# Side-chain replacements in a minibinder for peptidylprolyl isomerase

The target was a peptidylprolyl isomerase from Dikarya.

Target sequence: MGITIETITPGDGKTFAQLGHQVTMHYVGTLANGKVFDSSRDKGPPFTCVIGVGQVIKGWDEGIPRLSLGSKAILTCPPEYAYGLRGMGGIIPPNATLKFEVEILNIQPHSHHDQKSKPQQAQQAPPAHPVKVPSQPEPKHQGKASQVLKKIGKQHKD

Starting binder sequence: DPLIAFLRRLRREVYELETEQTRRFWKKLEADVRSDPELRRELEEAGGDRGDAADAMARHAKKKGFPIPMLAGLYNQ

A model of the two together, with the target as the first chain:
Amino acid sequence: MGITIETITPGDGKTFAQLGHQVTMHYVGTLANGKVFDSSRDKGPPFTCVIGVGQVIKGWDEGIPRLSLGSKAILTCPPEYAYGLRGMGGIIPPNATLKFEVEILNIQPHSHHDQKSKPQQAQQAPPAHPVKVPSQPEPKHQGKASQVLKKIGKQHKD
Amino acid sequence: DPLIAFLRRLRREVYELETEQTRRFWKKLEADVRSDPELRRELEEAGGDRGDAADAMARHAKKKGFPIPMLAGLYNQ
Repeated sequence: MGITIETITPGDGKTFAQLGHQVTMHYVGTLANGKVFDSSRDKGPPFTCVIGVGQVIKGWDEGIPRLSLGSKAILTCPPEYAYGLRGMGGIIPPNATLKFEVEILNIQPHSHHDQKSKPQQAQQAPPAHPVKVPSQPEPKHQGKASQVLKKIGKQHKD
Repeated sequence: DPLIAFLRRLRREVYELETEQTRRFWKKLEADVRSDPELRRELEEAGGDRGDAADAMARHAKKKGFPIPMLAGLYNQ
């Protein structure tokens, strides 16, 4: 059984996150007993993450792309789509089903300087001075380089 | 410093595509490992176990007010 999605407010029906996109959202996460374990609304700023690449729980990686921009929904994530039998010590108990009320506020491609994970050398062969980052941001991932496989939709771990 | 090296390896493996929030967290975490003996001790007690290290980081993140969902990647296999 996978995640369950209950739509509260439909979004635009047109703009959906693709693998590797940044999604900005508000979320309220609750345990099965109704206790809030974390909430971006309580902190104020919304949360931004990269979707589809294993940086958030499987339930979000699979569920968030099904919500269009502007959606509000409740995602119910069984443990296999959240933190499993292990849990997250001190915060999420073992074998917990989690609910997240999410509101999708923005969807955008990841910054193009992080696209060094794309196979630039394989398809473009210009000189090896890839200055894709504008002059001012620190070239973090330039110094981080580019062992990165650029296929953002590449692997996912099942 | 082997602990810093371990943390940087985790960062690269899980958060290759960073957001501003994850970047801030990792910078803060490294600084706190250098200045907070309790955090350093917890991470050293994890002994390289990724799950135990993730728990220590998650408790630290919660204490510092970082979004908990940003840590899920440390728990994905």

All structures and outcomes below were predicted computationally, and none was tested experimentally.

## Binder helices 4 and 5

The first variant combined P to T at position 67 with A to P at position 72, and predicted affinity fell sharply as a result. Binder residue 67 still rested on target F47, and residue 72 on target V56, I57 and Y83, but binder N76 lost its hydrogen bond to the target G54 backbone. Proline may have distorted helix 5, although neither replacement was tested alone.

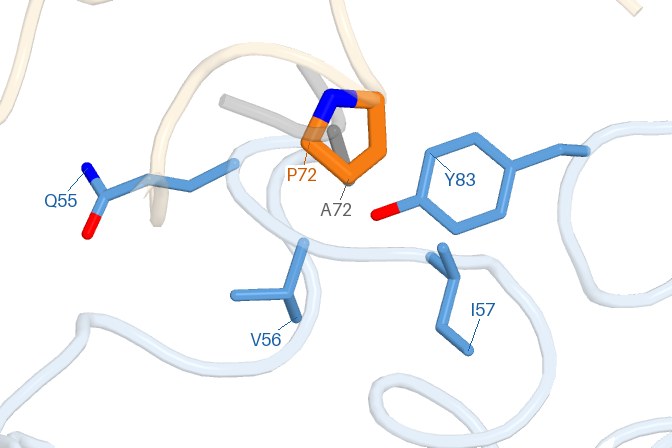
A to P at position 72 with target Q55, V56, I57 and Y83, showing the old side chain in gray, the new in orange and target residues in blue. In every panel, a dashed line is a polar contact in that particular model; some don't hold up in repeat predictions, and the text doesn't count them.

D to S at position 52 made no appreciable predicted difference, and the parent sequence was retained. A salt bridge to target R86 gave way to a glancing contact, suggesting that this charge pair was dispensable.

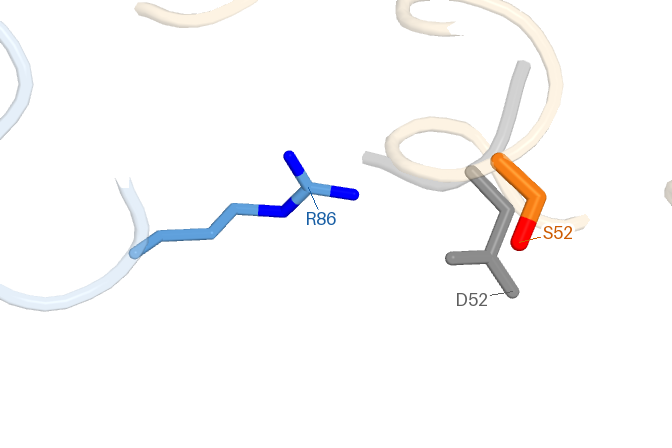
D to S at position 52, beside target R86.

Relative to the parent sequence, L to K at position 71 with N to K at position 76 was predicted to strongly disfavor complex formation. Binder residue 71 remained peripheral. Binder N76 had hydrogen-bonded to the backbone of target G54 and V56, whereas lysine only grazed G54. Losing the short amide plausibly contributed.

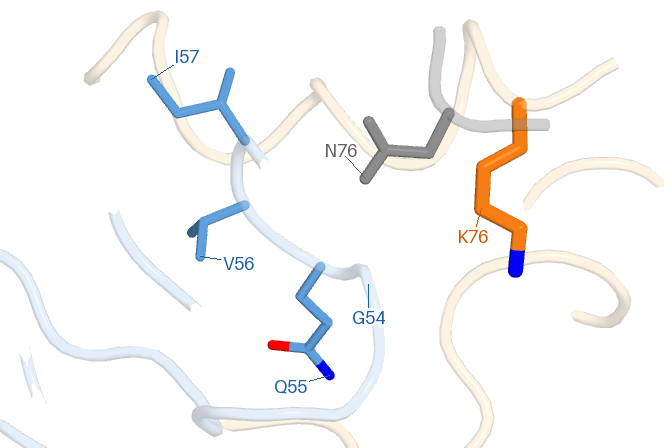
N to K at position 76, with target G54, Q55, V56 and I57.

For D to T at position 52 with D to I at position 55, modelled binding was much lower. Neither new residue kept a steady target contact. Both salt bridges to target R86 disappeared, as did hydrogen bonds from binder D55 to the target G89 backbone and from the binder G51 backbone to R86. Since position 52 had tolerated serine, position 55 was the likelier cause.

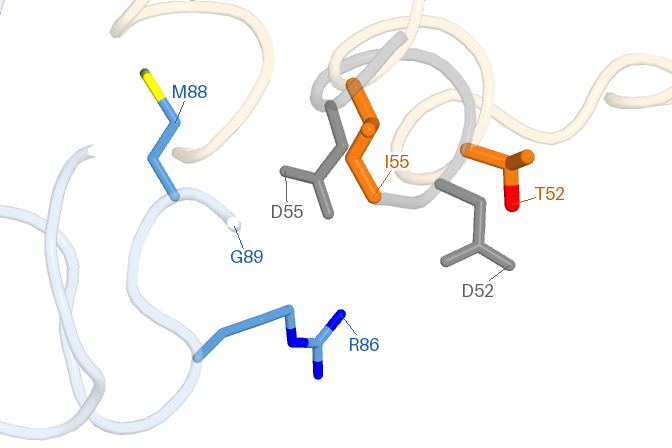
D to T at position 52 and D to I at position 55, with target R86, M88 and G89.

The G to L replacement at position 51 was predicted to help. Leucine kept the backbone hydrogen bond to target R86 and added packing against it, probably because arginine's long side chain offers a surface that glycine cannot cover. Binder T19 also gained contact with target Q22. This variant became the parent sequence.

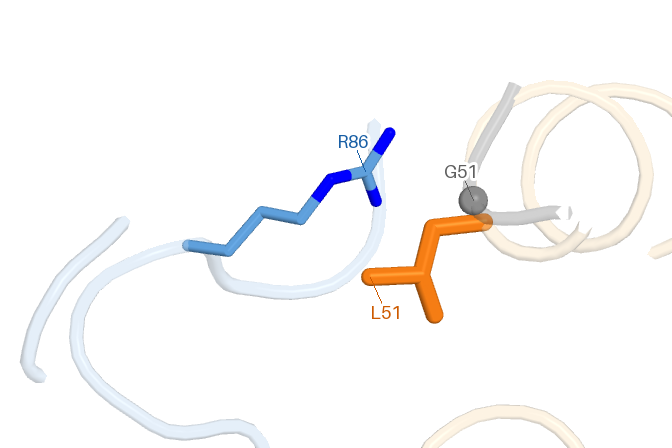
G to L at position 51, beside target R86.

## The target loops around Q55 and R86

After L to D at position 17, predicted affinity held, and leucine was retained. This binder loop residue lost its packing on target V50 as the pose shifted, but kept its backbone hydrogen bond to target Q55. The hydrophobic contact therefore appeared to matter little.

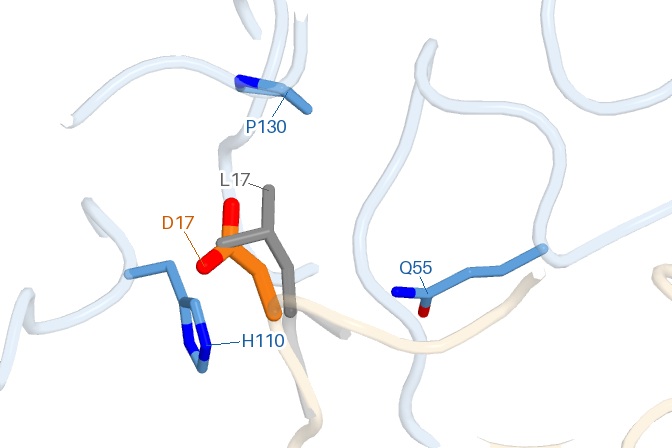
L to D at position 17, with the old binder superimposed on the new pose near target Q55, H110 and P130.

D to Q at position 55 was far worse in the prediction. Glutamine preserved the hydrogen bond to the target G89 backbone, but lost the packing there and the salt bridge to target R86. Binder L51 also lost its backbone hydrogen bond to R86. As with isoleucine earlier, the result pointed to a need for a short, negatively charged side chain.

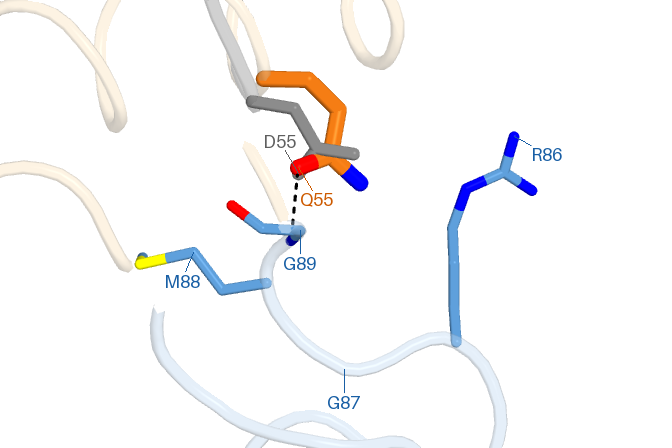
D to Q at position 55, with target R86, G87, M88 and G89.

Compared with the parent sequence, A to F at position 72 was predicted to disfavor complex formation. Alanine in helix 5 sat against target V56 and Y83, and phenylalanine additionally reached target Q55 and I57. The extra contacts did not explain the decline, though the ring may have crowded a site suited to a methyl group.

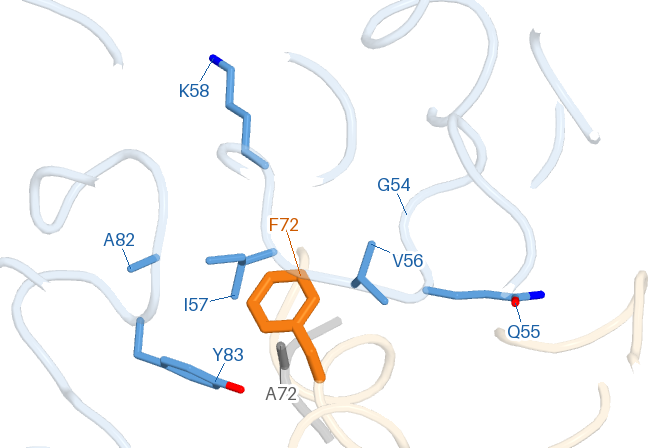
A to F at position 72, among target residues including Q55, V56, I57 and Y83.

For L to K at position 51 with G to T at position 73, computed binding was lower. Lysine kept leucine's contacts with target R86. Threonine exchanged glycine's backbone-to-backbone hydrogen bond with target Q55 for packing on Q55 and a bond to the target G54 backbone. Binder Y15 lost its packing on target Q55, and binder T19 on target Q22 and C49, while binder L17 gained target Q115. These changes suggested, without isolating it, a cost at position 73.

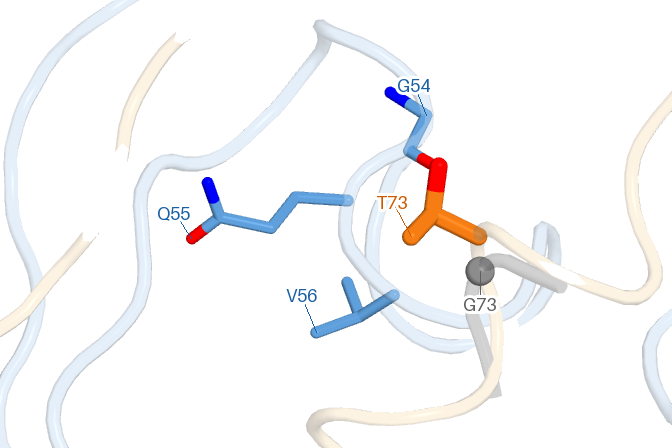
G to T at position 73, with target G54, Q55 and V56.

Changing I to T at position 68 together with N to E at position 76 was predicted to hurt. Threonine retained the contacts with target D38 and M88 and added a hydrogen bond to D38. Glutamate, like lysine before it, lost the bonds to the target G54 and V56 backbone. Its inability to donate hydrogen bonds offered one explanation, although a cost from threonine could not be excluded.

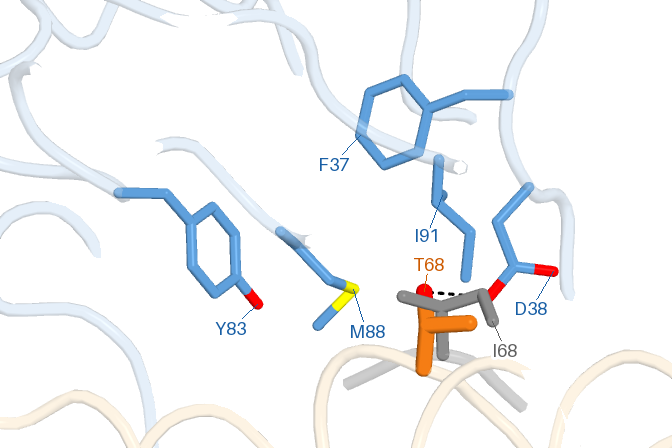
I to T at position 68, with target F37, D38, Y83, M88 and I91.

## Binder residues 15 to 22 and the target's aromatic pocket

As a result of E to R at position 16 and T to Q at position 22, predicted affinity increased. The pose shifted, and binder residue 16 remained marginal, brushing target K154. In helix 2, binder T22 had only skimmed target T48, whereas the longer glutamine hydrogen-bonded to target Q55. That bond was a plausible source of the gain, but the replacements were not separated. Both entered the parent sequence.

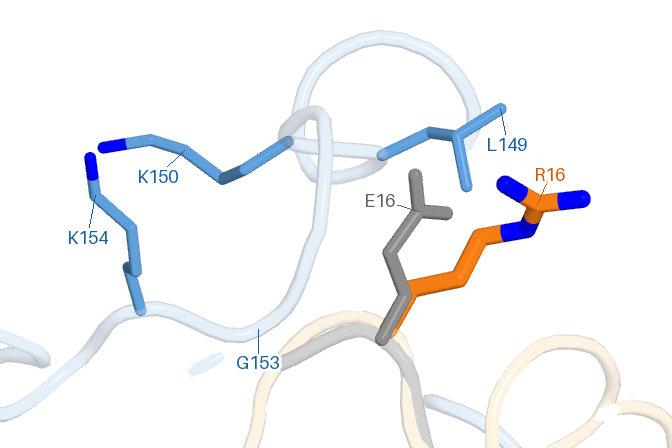
E to R at position 16, with target L149, K150, G153 and K154.

R to K at position 59 with P to H at position 69 made no clear predicted difference and was not carried forward. Binder residue 59 stayed at the fringe, near target I91. In a shifted pose, histidine kept proline's contacts with target Y27, F47 and W60, reached target V56, I57 and F100, and formed hydrogen bonds involving target D38 and I57. Burying a polar ring may have offset the fuller packing.

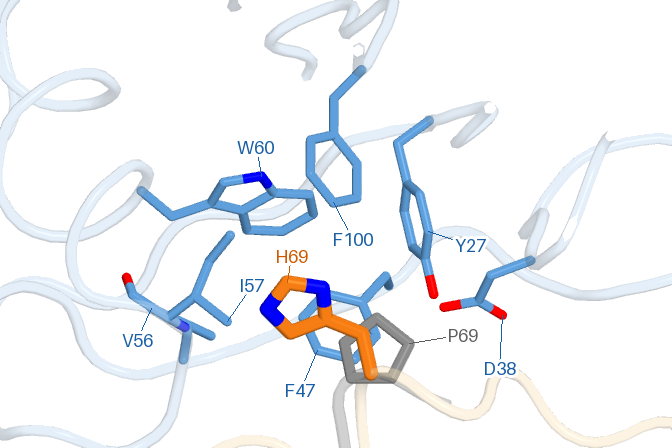
P to H at position 69, among target residues including Y27, F47, W60 and F100.

Relative to the parent sequence, R to H at position 16 with L to K at position 17 left predicted complex formation essentially unaffected, and neither was kept. The pose moved, and histidine made no lasting contact. Lysine lost target V50 but retained packing on target H110 and the backbone bond to target Q55, again suggesting a tolerant loop.

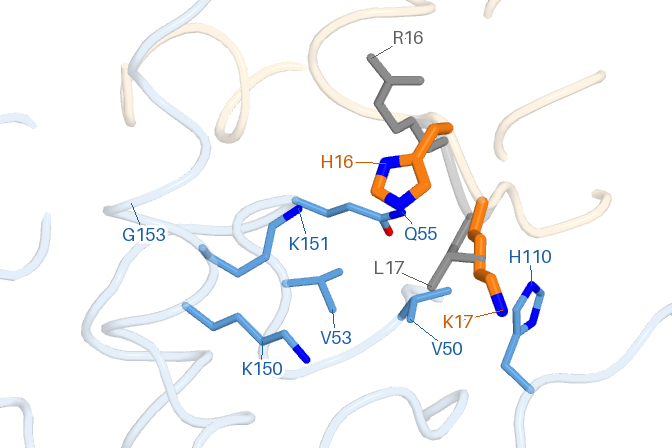
R to H at position 16 and L to K at position 17, with target residues including V50, Q55 and H110.

For Q to T at position 22 with L to G at position 51, modelled binding was much lower. These reversions shifted the pose and removed the hydrogen bond to target Q55 and the packing on target R86, although glycine made a backbone bond to R86. The loss was consistent with both earlier gains, but could not be divided between the two positions.

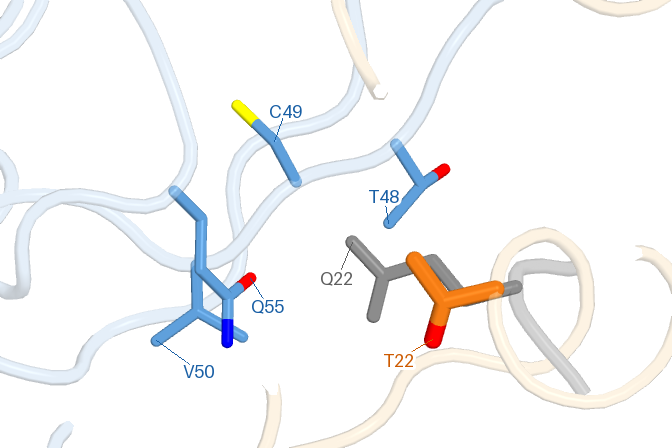
Q to T at position 22, with target T48, C49, V50 and Q55.

Replacing D to W at position 55 alongside I to K at position 68 was predicted to hurt severely. Tryptophan lay against target G89 but lost the hydrogen bond there and the salt bridge to target R86. Lysine gained a salt bridge to target D38, yet came close to the like charge of target K43. The pose shifted, and binder K62 lost its bond to the target F37 backbone. Either replacement could have contributed, though every variant lacking binder D55 had fared far worse.

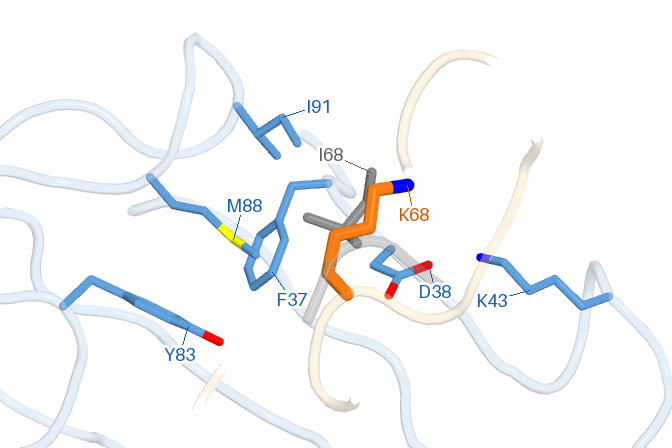
I to K at position 68, with target residues including D38, K43, M88 and I91.

With Y to M at position 15, predicted affinity held, and tyrosine was retained. Both side chains lay against target Q55 despite a shift in pose, so the aromatic ring seemed unnecessary.

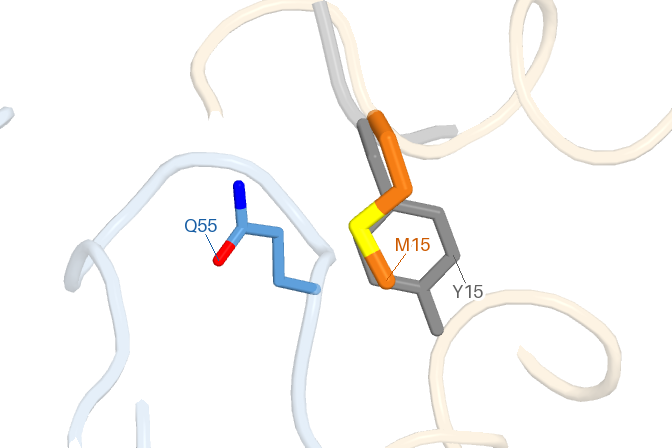
Y to M at position 15, beside target Q55.

## The whole interface

The best design carried G to L at position 51, E to R at position 16 and T to Q at position 22. It was predicted to bind far better than the starting design, with a confidently modelled interface.

Final binder sequence: DPLIAFLRRLRREVYRLETEQQRRFWKKLEADVRSDPELRRELEEAGGDRLDAADAMARHAKKKGFPIPMLAGLYNQ

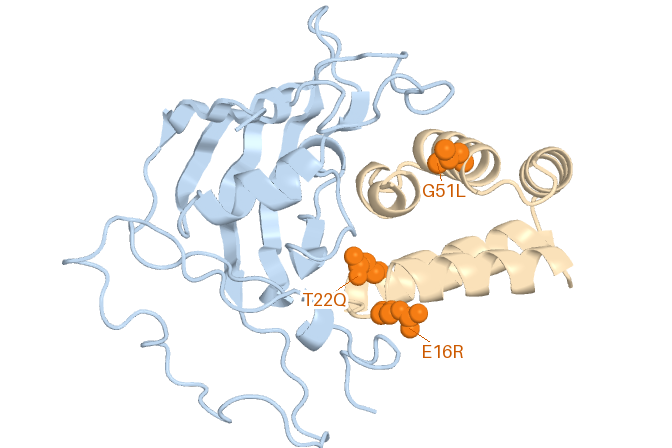
The final complex, with the target in pale blue, the binder in pale orange and side chains that differ from the start as orange spheres.

At the target's R86 loop, the predictions favored aspartate at binder position 55 for a salt bridge and leucine at position 51 for packing. Along target G54 to V56, they favored a small alanine at binder position 72 and, on evidence from paired replacements, glutamine at 22, glycine at 73 and asparagine at 76 for hydrogen bonding. Binder P69 occupied the aromatic pocket, and the hydrophobic I68 beside it lay against target M88.

Binder positions 15, 16, 17, 52, 59 and 69 tolerated the replacements tried in the neutral variants. The predictions argued against removing the charge at position 55 or placing a bulky ring at 72 and, less directly, against proline at 72, polar residues at 68 and charged residues at 76.